Substitutions in an Antibody Fv Against an NlpE-like Protein

The target was an NlpE-like protein from Hymenobacteraceae: MKYRLLTILLPLFLFSCNESKEFKKTKEESNKYISVEIDTLLENPSRFDGKYIEVSGILLYEFENVGLYKTRADANRKDSKNALWTDFEERLLPEEELEKLKNKKVIVRGQVNSESKGHLMQFAGTLEKVDYLKY

The starting Fv, numbered sequentially along each chain, was: VH: QVQLVQSGAEVKKPGASVKVSCKASGYTFTDYLINWVRQAPGQGLEWMGWINLKFGLTDYAQKVQGRVTMTADTSTSTAYMDLRSLRSDDTAVYYCARGGYGEYMVEMEVWGQGTTVTVSS VL: DIVMTQTPLSLSVTPGQPASISCKSSQSLVFGGGFTFLYWYLQKPGQPPQLLIYELSNRVSGVPDRFSGSGSGTDFTLKISRVEAEDVGIYYCMQSFSNSFTFGQGTKVEIK

Backbone model:
Amino acid sequence: MKYRLLTILLPLFLFSCNESKEFKKTKEESNKYISVEIDTLLENPSRFDGKYIEVSGILLYEFENVGLYKTRADANRKDSKNALWTDFEERLLPEEELEKLKNKKVIVRGQVNSESKGHLMQFAGTLEKVDYLKY
Amino acid sequence: QVQLVQSGAEVKKPGASVKVSCKASGYTFTDYLINWVRQAPGQGLEWMGWINLKFGLTDYAQKVQGRVTMTADTSTSTAYMDLRSLRSDDTAVYYCARGGYGEYMVEMEVWGQGTTVTVSS
Amino acid sequence: DIVMTQTPLSLSVTPGQPASISCKSSQSLVFGGGFTFLYWYLQKPGQPPQLLIYELSNRVSGVPDRFSGSGSGTDFTLKISRVEAEDVGIYYCMQSFSNSFTFGQGTKVEIK
Repeated sequence: MKYRLLTILLPLFLFSCNESKEFKKTKEESNKYISVEIDTLLENPSRFDGKYIEVSGILLYEFENVGLYKTRADANRKDSKNALWTDFEERLLPEEELEKLKNKKVIVRGQVNSESKGHLMQFAGTLEKVDYLKY
Repeated sequence: QVQLVQSGAEVKKPGASVKVSCKASGYTFTDYLINWVRQAPGQGLEWMGWINLKFGLTDYAQKVQGRVTMTADTSTSTAYMDLRSLRSDDTAVYYCARGGYGEYMVEMEVWGQGTTVTVSS
Repeated sequence: DIVMTQTPLSLSVTPGQPASISCKSSQSLVFGGGFTFLYWYLQKPGQPPQLLIYELSNRVSGVPDRFSGSGSGTDFTLKISRVEAEDVGIYYCMQSFSNSFTFGQGTKVEIK
């Protein structure tokens, strides 16, 4: 009974390095931010008014539409009722880095302002003083 | 073809009201804001307010706050500006303009033809 | 309200010569270290205003490249490199940084 040995040539694993980048102000970051799911935040932003939070969402960075969206579909439709107007602190990161993050999932830290509906009052609320972004 | 077509000229007496219409076509009406801007004879542009059609929210210039109401009828794709308690210094050309929100996030890119409102005793 | 101040209010230009219009805002129009909420409009005689420049320096499609916008957080300039007869009209700067928009007073451009 002849067995043919099948030689499997295993290709070199080409891992694309999905580098995570982190941008933050030099201040103490861990002591005042609580983690909140974006769904929970959007359901009732007033419950979090004035709170310092960490939240993940889809960043849209366009003229007059700088928002953290619940889903990629919401971002693609610019459905800003499912988004927070996102006010980055000055010099958190270069503008060209923000443009690379269009339609990307990010983690941000900021202060909730549920009374501000953002630009043209089209958002569910505002994340102010955003001093941390990771992707 | 994106268009905004406004109602015709109006002549009014002081103390009356005027309601100007702005019919939109060629785009999804509720995806954009409608601004109202007026221009008195020989004067500059004066922003009066906008209506956010998606949320039904309005914001009015302080000078006309309390005298203006901006509304829309989504079934006819028509925006309205109602200005009450008219004075002679309300004599102007009134424009509607599509702006912000939607696929093209640019303010007042498309304008109506204007509606002349004359207020005289 | 954000006050927008244009200078000059009137400008007479020989055809083919450059023109420059200044606009100053009473506060910064820069959002989040990125976008500048500044617009330029042209109103030709007998016409509605038309948008020329949005977000400081971006020309709307169809606007000739002789028009350029520039500036910083409170000081803005519209330049016309070579004025043509069709450029006659009144130029306005406008801000949308606040939800209460404001225009400059306008700059009338005429041909000498």

All structures and binding effects described here came from computation, not experiment.

Variant 1. Threonine was put in place of VL Phe35, whose ring lay against target Tyr61, Glu62, Phe63 and Val66. Predicted affinity decreased sharply, and the starting design remained the running best. No reliable pose emerged, probably because a short, polar side chain could not cover this largely hydrophobic patch.

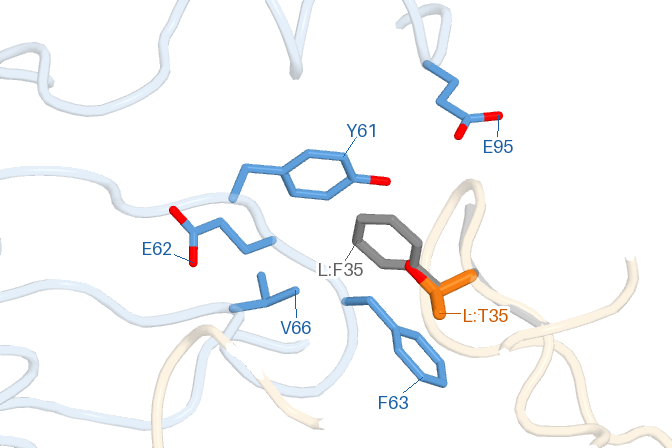
Threonine (orange) in place of VL Phe35 (gray), laid onto the earlier pose, with target Tyr61, Glu62, Phe63 and Val66 in blue. Throughout, dashed lines are the polar contacts of just the one model drawn; the text goes by what most predictions agree on, which may be fewer bonds.

Variant 2. This variant had arginine in place of VH Lys54, which only grazed target Lys78, Asp79 and Ser80. It was more likely to bind, by the model, and became the running best. Arginine hydrogen-bonded to the backbone of target Lys78, while VH Glu103 lost its backbone bond to that residue. The longer side chain, with its guanidinium donors, presumably reached the target more easily.

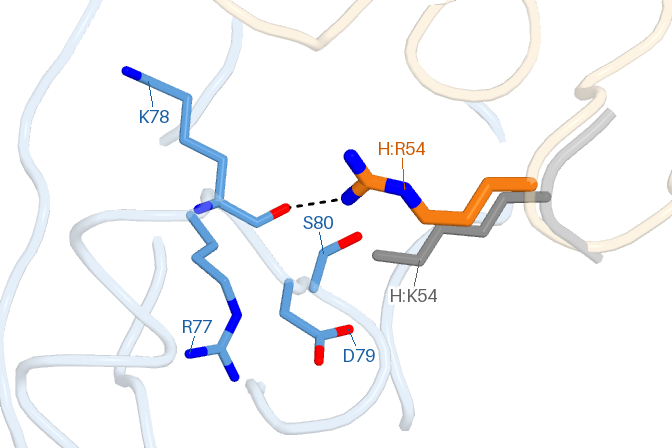
Arginine in place of VH Lys54, with target Arg77, Lys78, Asp79 and Ser80.

Variant 3. Valine stood in place of VH Tyr101, threonine in place of VL Gly34 and histidine in place of VL Phe35. The tyrosine had contacted target Asn65, Leu120 and Gln122, the glycine had brushed target Tyr61, and the phenylalanine had covered the hydrophobic patch. A large decrease in predicted affinity followed, and all three were dropped. The complex could not be modelled reliably. Losing VL Phe35 was a plausible cause, though not one isolated here.

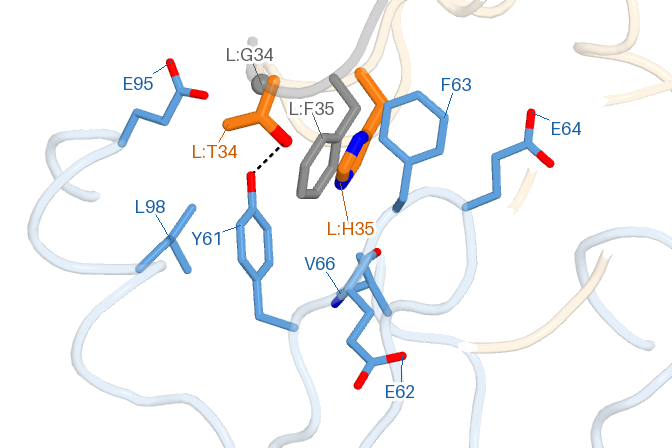
Histidine in place of VL Phe35 and threonine in place of VL Gly34, with target Tyr61, Phe63 and Val66.

Variant 4. Serine was tried in place of VH Phe55, which rested on target Lys81 and Gln122. By the model, binding became far less likely, so phenylalanine stayed. The pose was uncertain. Even polar residues such as lysine and glutamine offer methylene groups for a ring to cover, and serine was probably too small to use them.

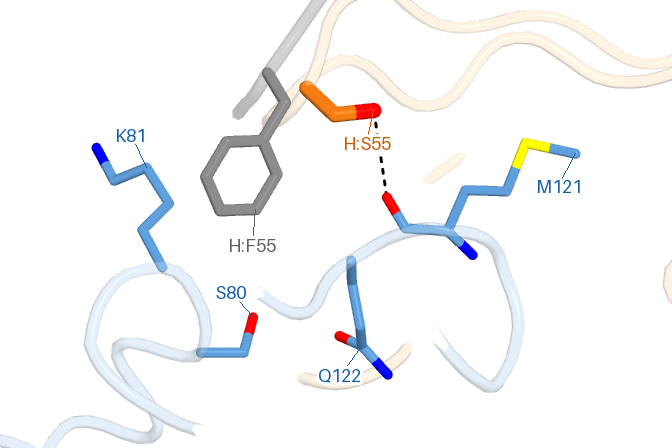
Serine in place of VH Phe55, with target Lys81 and Gln122.

Variant 5. Phenylalanine went in place of VH Tyr101, glutamine in place of VH Glu103 and serine in place of VL Asn99. The tyrosine had met target Asn65, Leu120 and Gln122, and the glutamate had no lasting partner. The asparagine had hydrogen-bonded to the target backbone at Gly118 and Leu120 and packed against the latter. Predicted affinity decreased steeply, and none was kept. No dependable pose was obtained. Serine may have been too short to maintain the backbone bonds, but either VH substitution could also have contributed.

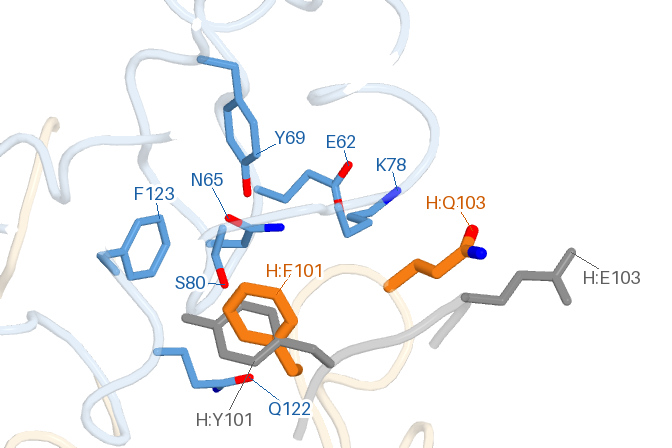
Phenylalanine in place of VH Tyr101 and glutamine in place of VH Glu103, with target Asn65, Lys78 and Gln122.

Variant 6. Serine was introduced in place of VL Gly32, which lightly touched target Asp87 and Phe88. The variant was less likely to bind, by the model, and was set aside. Serine bonded through its backbone to target Tyr61, hydrogen-bonded to the target backbone at Thr86 and Phe88, and packed against the latter. These added contacts did not explain the decrease.

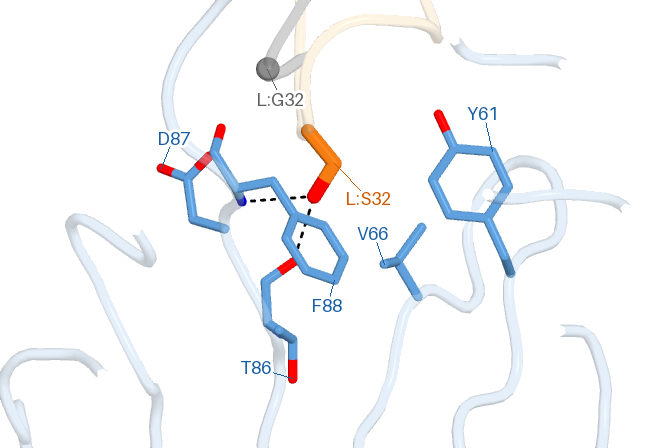
Serine in place of VL Gly32, with target Tyr61, Thr86 and Phe88.

Variant 7. Valine was put in place of VL Phe35, the ring over target Tyr61, Glu62, Phe63 and Val66. Predicted affinity decreased greatly, leaving the running best unchanged. The Fv could not be placed with confidence. Since valine is nonpolar yet fared like threonine, the patch appeared to need a large, flat side chain as well as a hydrophobic one.

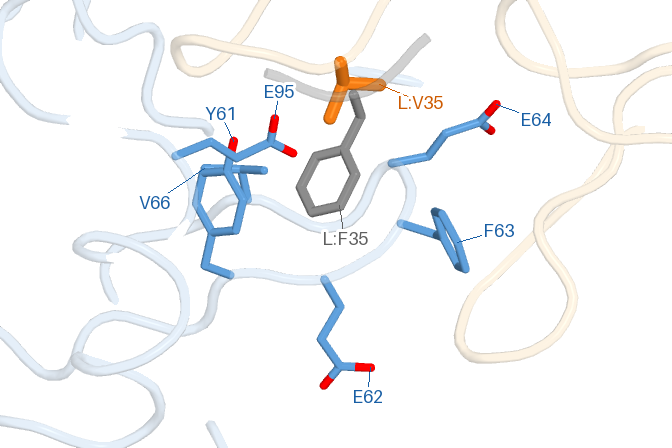
Valine in place of VL Phe35, with target Tyr61, Glu62, Phe63 and Val66.

Variant 8. VL received isoleucine in place of Gly33, tyrosine in place of Gly34 and arginine in place of Ser96. The first glycine had no persistent contact, the second skimmed target Tyr61, and the serine hydrogen-bonded to target Glu64. The model made this variant much less likely to bind, and it was discarded. No trustworthy pose resulted. The bulkier residues may have crowded the interface, or the loop may have needed its flexible glycines.

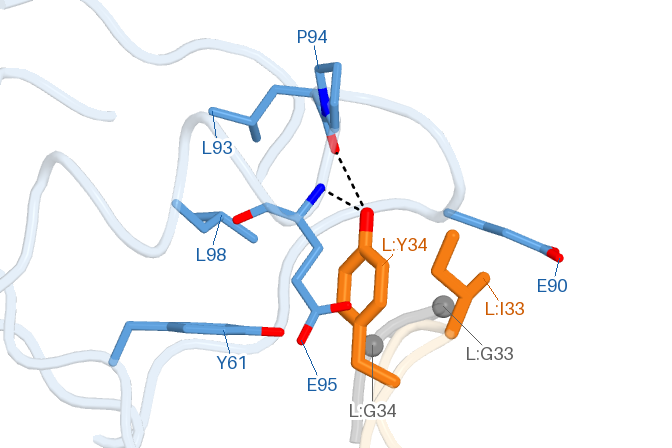
Isoleucine in place of VL Gly33 and tyrosine in place of VL Gly34, with target Tyr61, Leu93 and Glu95.

Variant 9. This variant combined valine in place of VH Tyr101, tryptophan in place of VL Phe31 and glutamine in place of VL Thr36. The tyrosine had touched target Asn65, Leu120 and Gln122, the phenylalanine had lain on target Trp85, Thr86 and Asp87, and the threonine had just reached target Phe63. Predicted affinity decreased markedly, and the running best stood. The binding geometry was unresolved. An oversized indole or the lost tyrosine packing could have been responsible.

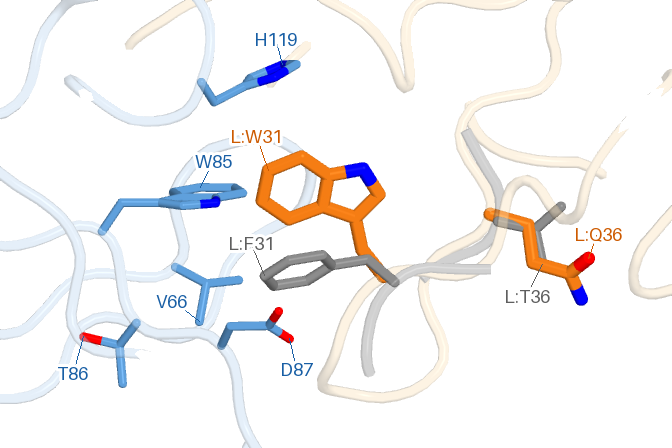
Tryptophan in place of VL Phe31 and glutamine in place of VL Thr36, laid onto the earlier pose, with target Trp85, Thr86 and Asp87.

Variant 10. Serine went in place of VH Met105, which made glancing contact with target Glu62, Phe63 and Glu64. Predicted affinity was essentially unchanged, and methionine was retained. Serine only brushed target Glu64, which lost its hydrogen bond to VL Ser96. The methionine side chain apparently contributed little in this arrangement.

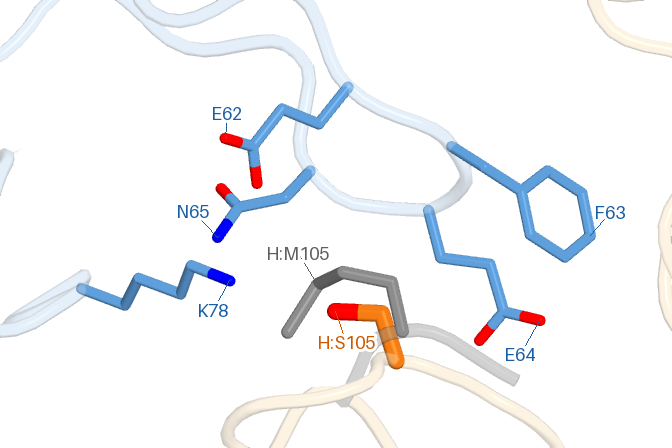
Serine in place of VH Met105, with target Glu62, Phe63 and Glu64.

Variant 11. Proline in place of VH Leu53 accompanied serine in place of VH Met105 and leucine in place of VL Phe31. The old leucine had no stable contact, the methionine grazed target Glu62 to Glu64, and the phenylalanine covered target Trp85 to Asp87. Binding was far less likely, by the model, and nothing was carried forward. No convincing pose emerged. Because the serine alone had been tolerated, backbone strain from proline or loss of the aromatic ring seemed the likelier cause.

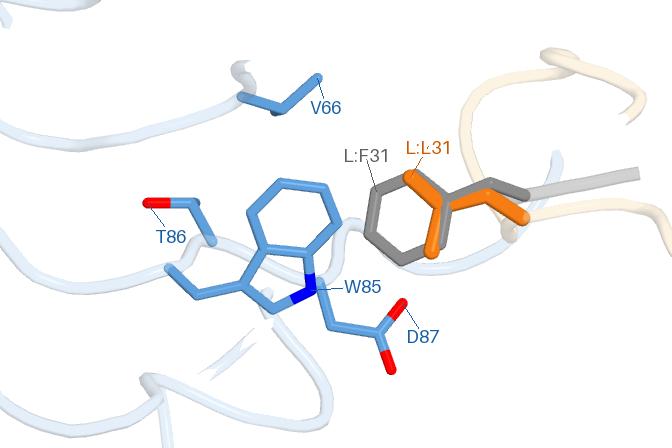
Leucine in place of VL Phe31, with target Val66, Trp85, Thr86 and Asp87.

Variant 12. Glycine stood in place of VH Glu103, alanine in place of VH Val106 and serine in place of VL Gly32. Neither VH residue had touched the target consistently, and VL Gly32 had skimmed target Asp87 and Phe88. Predicted affinity increased, making this the running best. The new glycine brushed target Glu62, Phe63, Asn65 and Lys78, while alanine found no steady partner. Serine bonded through its backbone to target Tyr61 and Asp87, and also bonded to the target backbone at Thr86 and Phe88. VL Ser96 lost its bond to target Glu64. Since serine alone had been unfavorable, the gain probably depended on one or both VH substitutions.

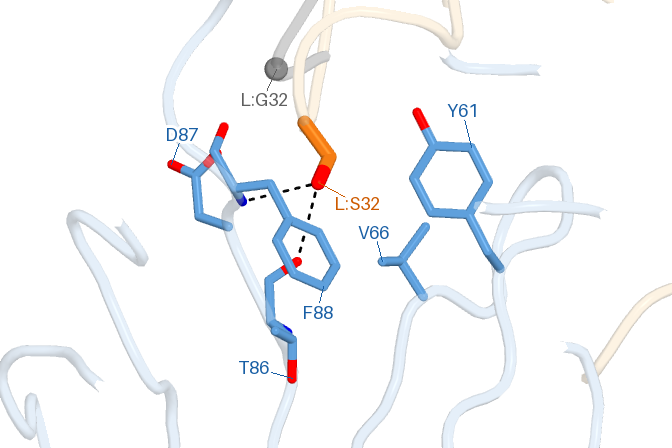
Serine in place of VL Gly32, with target Tyr61, Thr86, Asp87 and Phe88.

Variant 13. Glutamate returned in place of VH Gly103, which lay loosely against target Glu62, Phe63, Asn65 and Lys78. The variant was more likely to bind, by the model, and became the running best. Glutamate formed a salt bridge with target Lys78, apparently outweighing the nearby like charge of target Glu62. VH Tyr104 now packed against target Phe63. Target Glu64 gained hydrogen bonds from the backbones of VH Met105 and Ala106, lost its bond to VL Tyr39, and no longer lay close to the acidic VH Glu107. These shifts suggested that CDR-H3 had resettled.

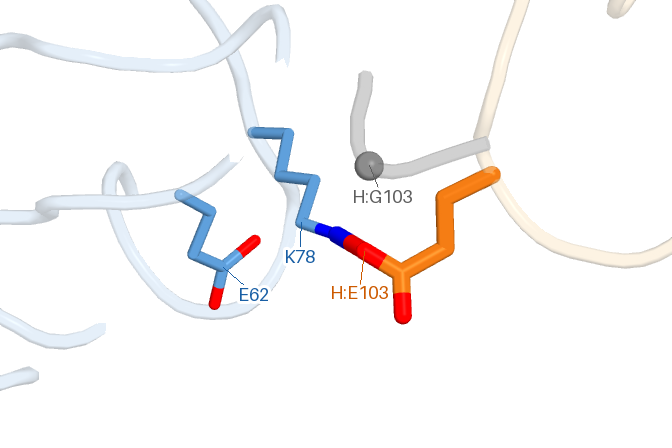
Glutamate in place of VH Gly103, with the old binder laid onto the new pose beside target Glu62 and Lys78.

Variant 14. Valine was tried in place of VH Met105, which now packed against target Leu120 and bonded through its backbone to target Glu64. Predicted affinity decreased sharply, so methionine stayed. Valine made no lasting contact. The salt bridge, the VH Tyr104 packing and a bond from VH Asn52 to target Gln122 disappeared. VH Tyr101 again met target Gln122, and target Glu64 regained both its bond to VL Tyr39 and its unfavorable neighbor VH Glu107. The β-branched valine probably disrupted the new loop arrangement, which had been absent when serine was tolerated here.

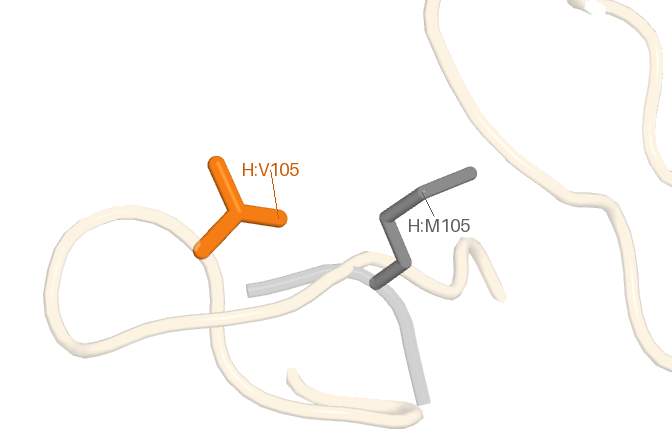
Valine in place of VH Met105, with the old binder laid onto the new pose.

Variant 13 was the best overall and was far more likely to bind than the starting design, by the model. It carried arginine in place of VH Lys54, alanine in place of VH Val106 and serine in place of VL Gly32. Only the alanine distinguished it from variant 6, so that substitution was favorable in this background.

Its sequence was: VH: QVQLVQSGAEVKKPGASVKVSCKASGYTFTDYLINWVRQAPGQGLEWMGWINLRFGLTDYAQKVQGRVTMTADTSTSTAYMDLRSLRSDDTAVYYCARGGYGEYMAEMEVWGQGTTVTVSS VL: DIVMTQTPLSLSVTPGQPASISCKSSQSLVFSGGFTFLYWYLQKPGQPPQLLIYELSNRVSGVPDRFSGSGSGTDFTLKISRVEAEDVGIYYCMQSFSNSFTFGQGTKVEIK

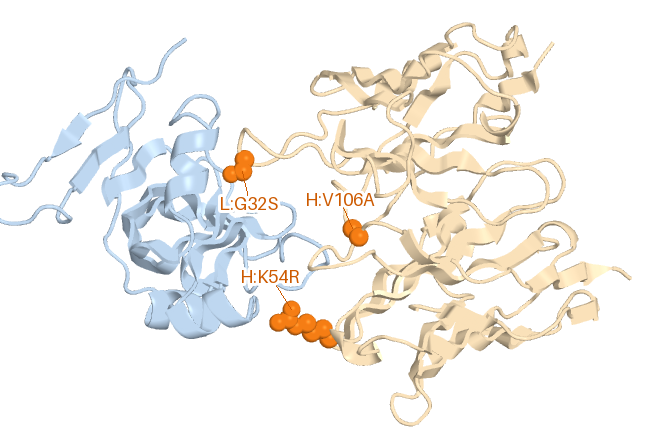
The final complex, with the target pale blue, the binder pale orange and side chains that differ from the start as orange spheres.

The predictions favored large aromatic side chains at VL 35, over the patch around target Phe63, and at VH 55, against target Lys81 and Gln122. They also favored arginine at VH 54 to reach the target backbone, and a CDR-H3 with Glu103 for the salt bridge, an unbranched Met105 and a small Ala106. Support for VL Phe31 and Asn99 came only from combined substitutions, and a benefit from VL Ser32 was never isolated. VH Leu33, Trp50 and Leu57 and VL Phe101 supplied hydrophobic packing around target Leu120 and Met121 but were not varied. The predictions disfavored small replacements for the interface rings, valine at VH 105, and bulk added together at VL 33, 34 and 96.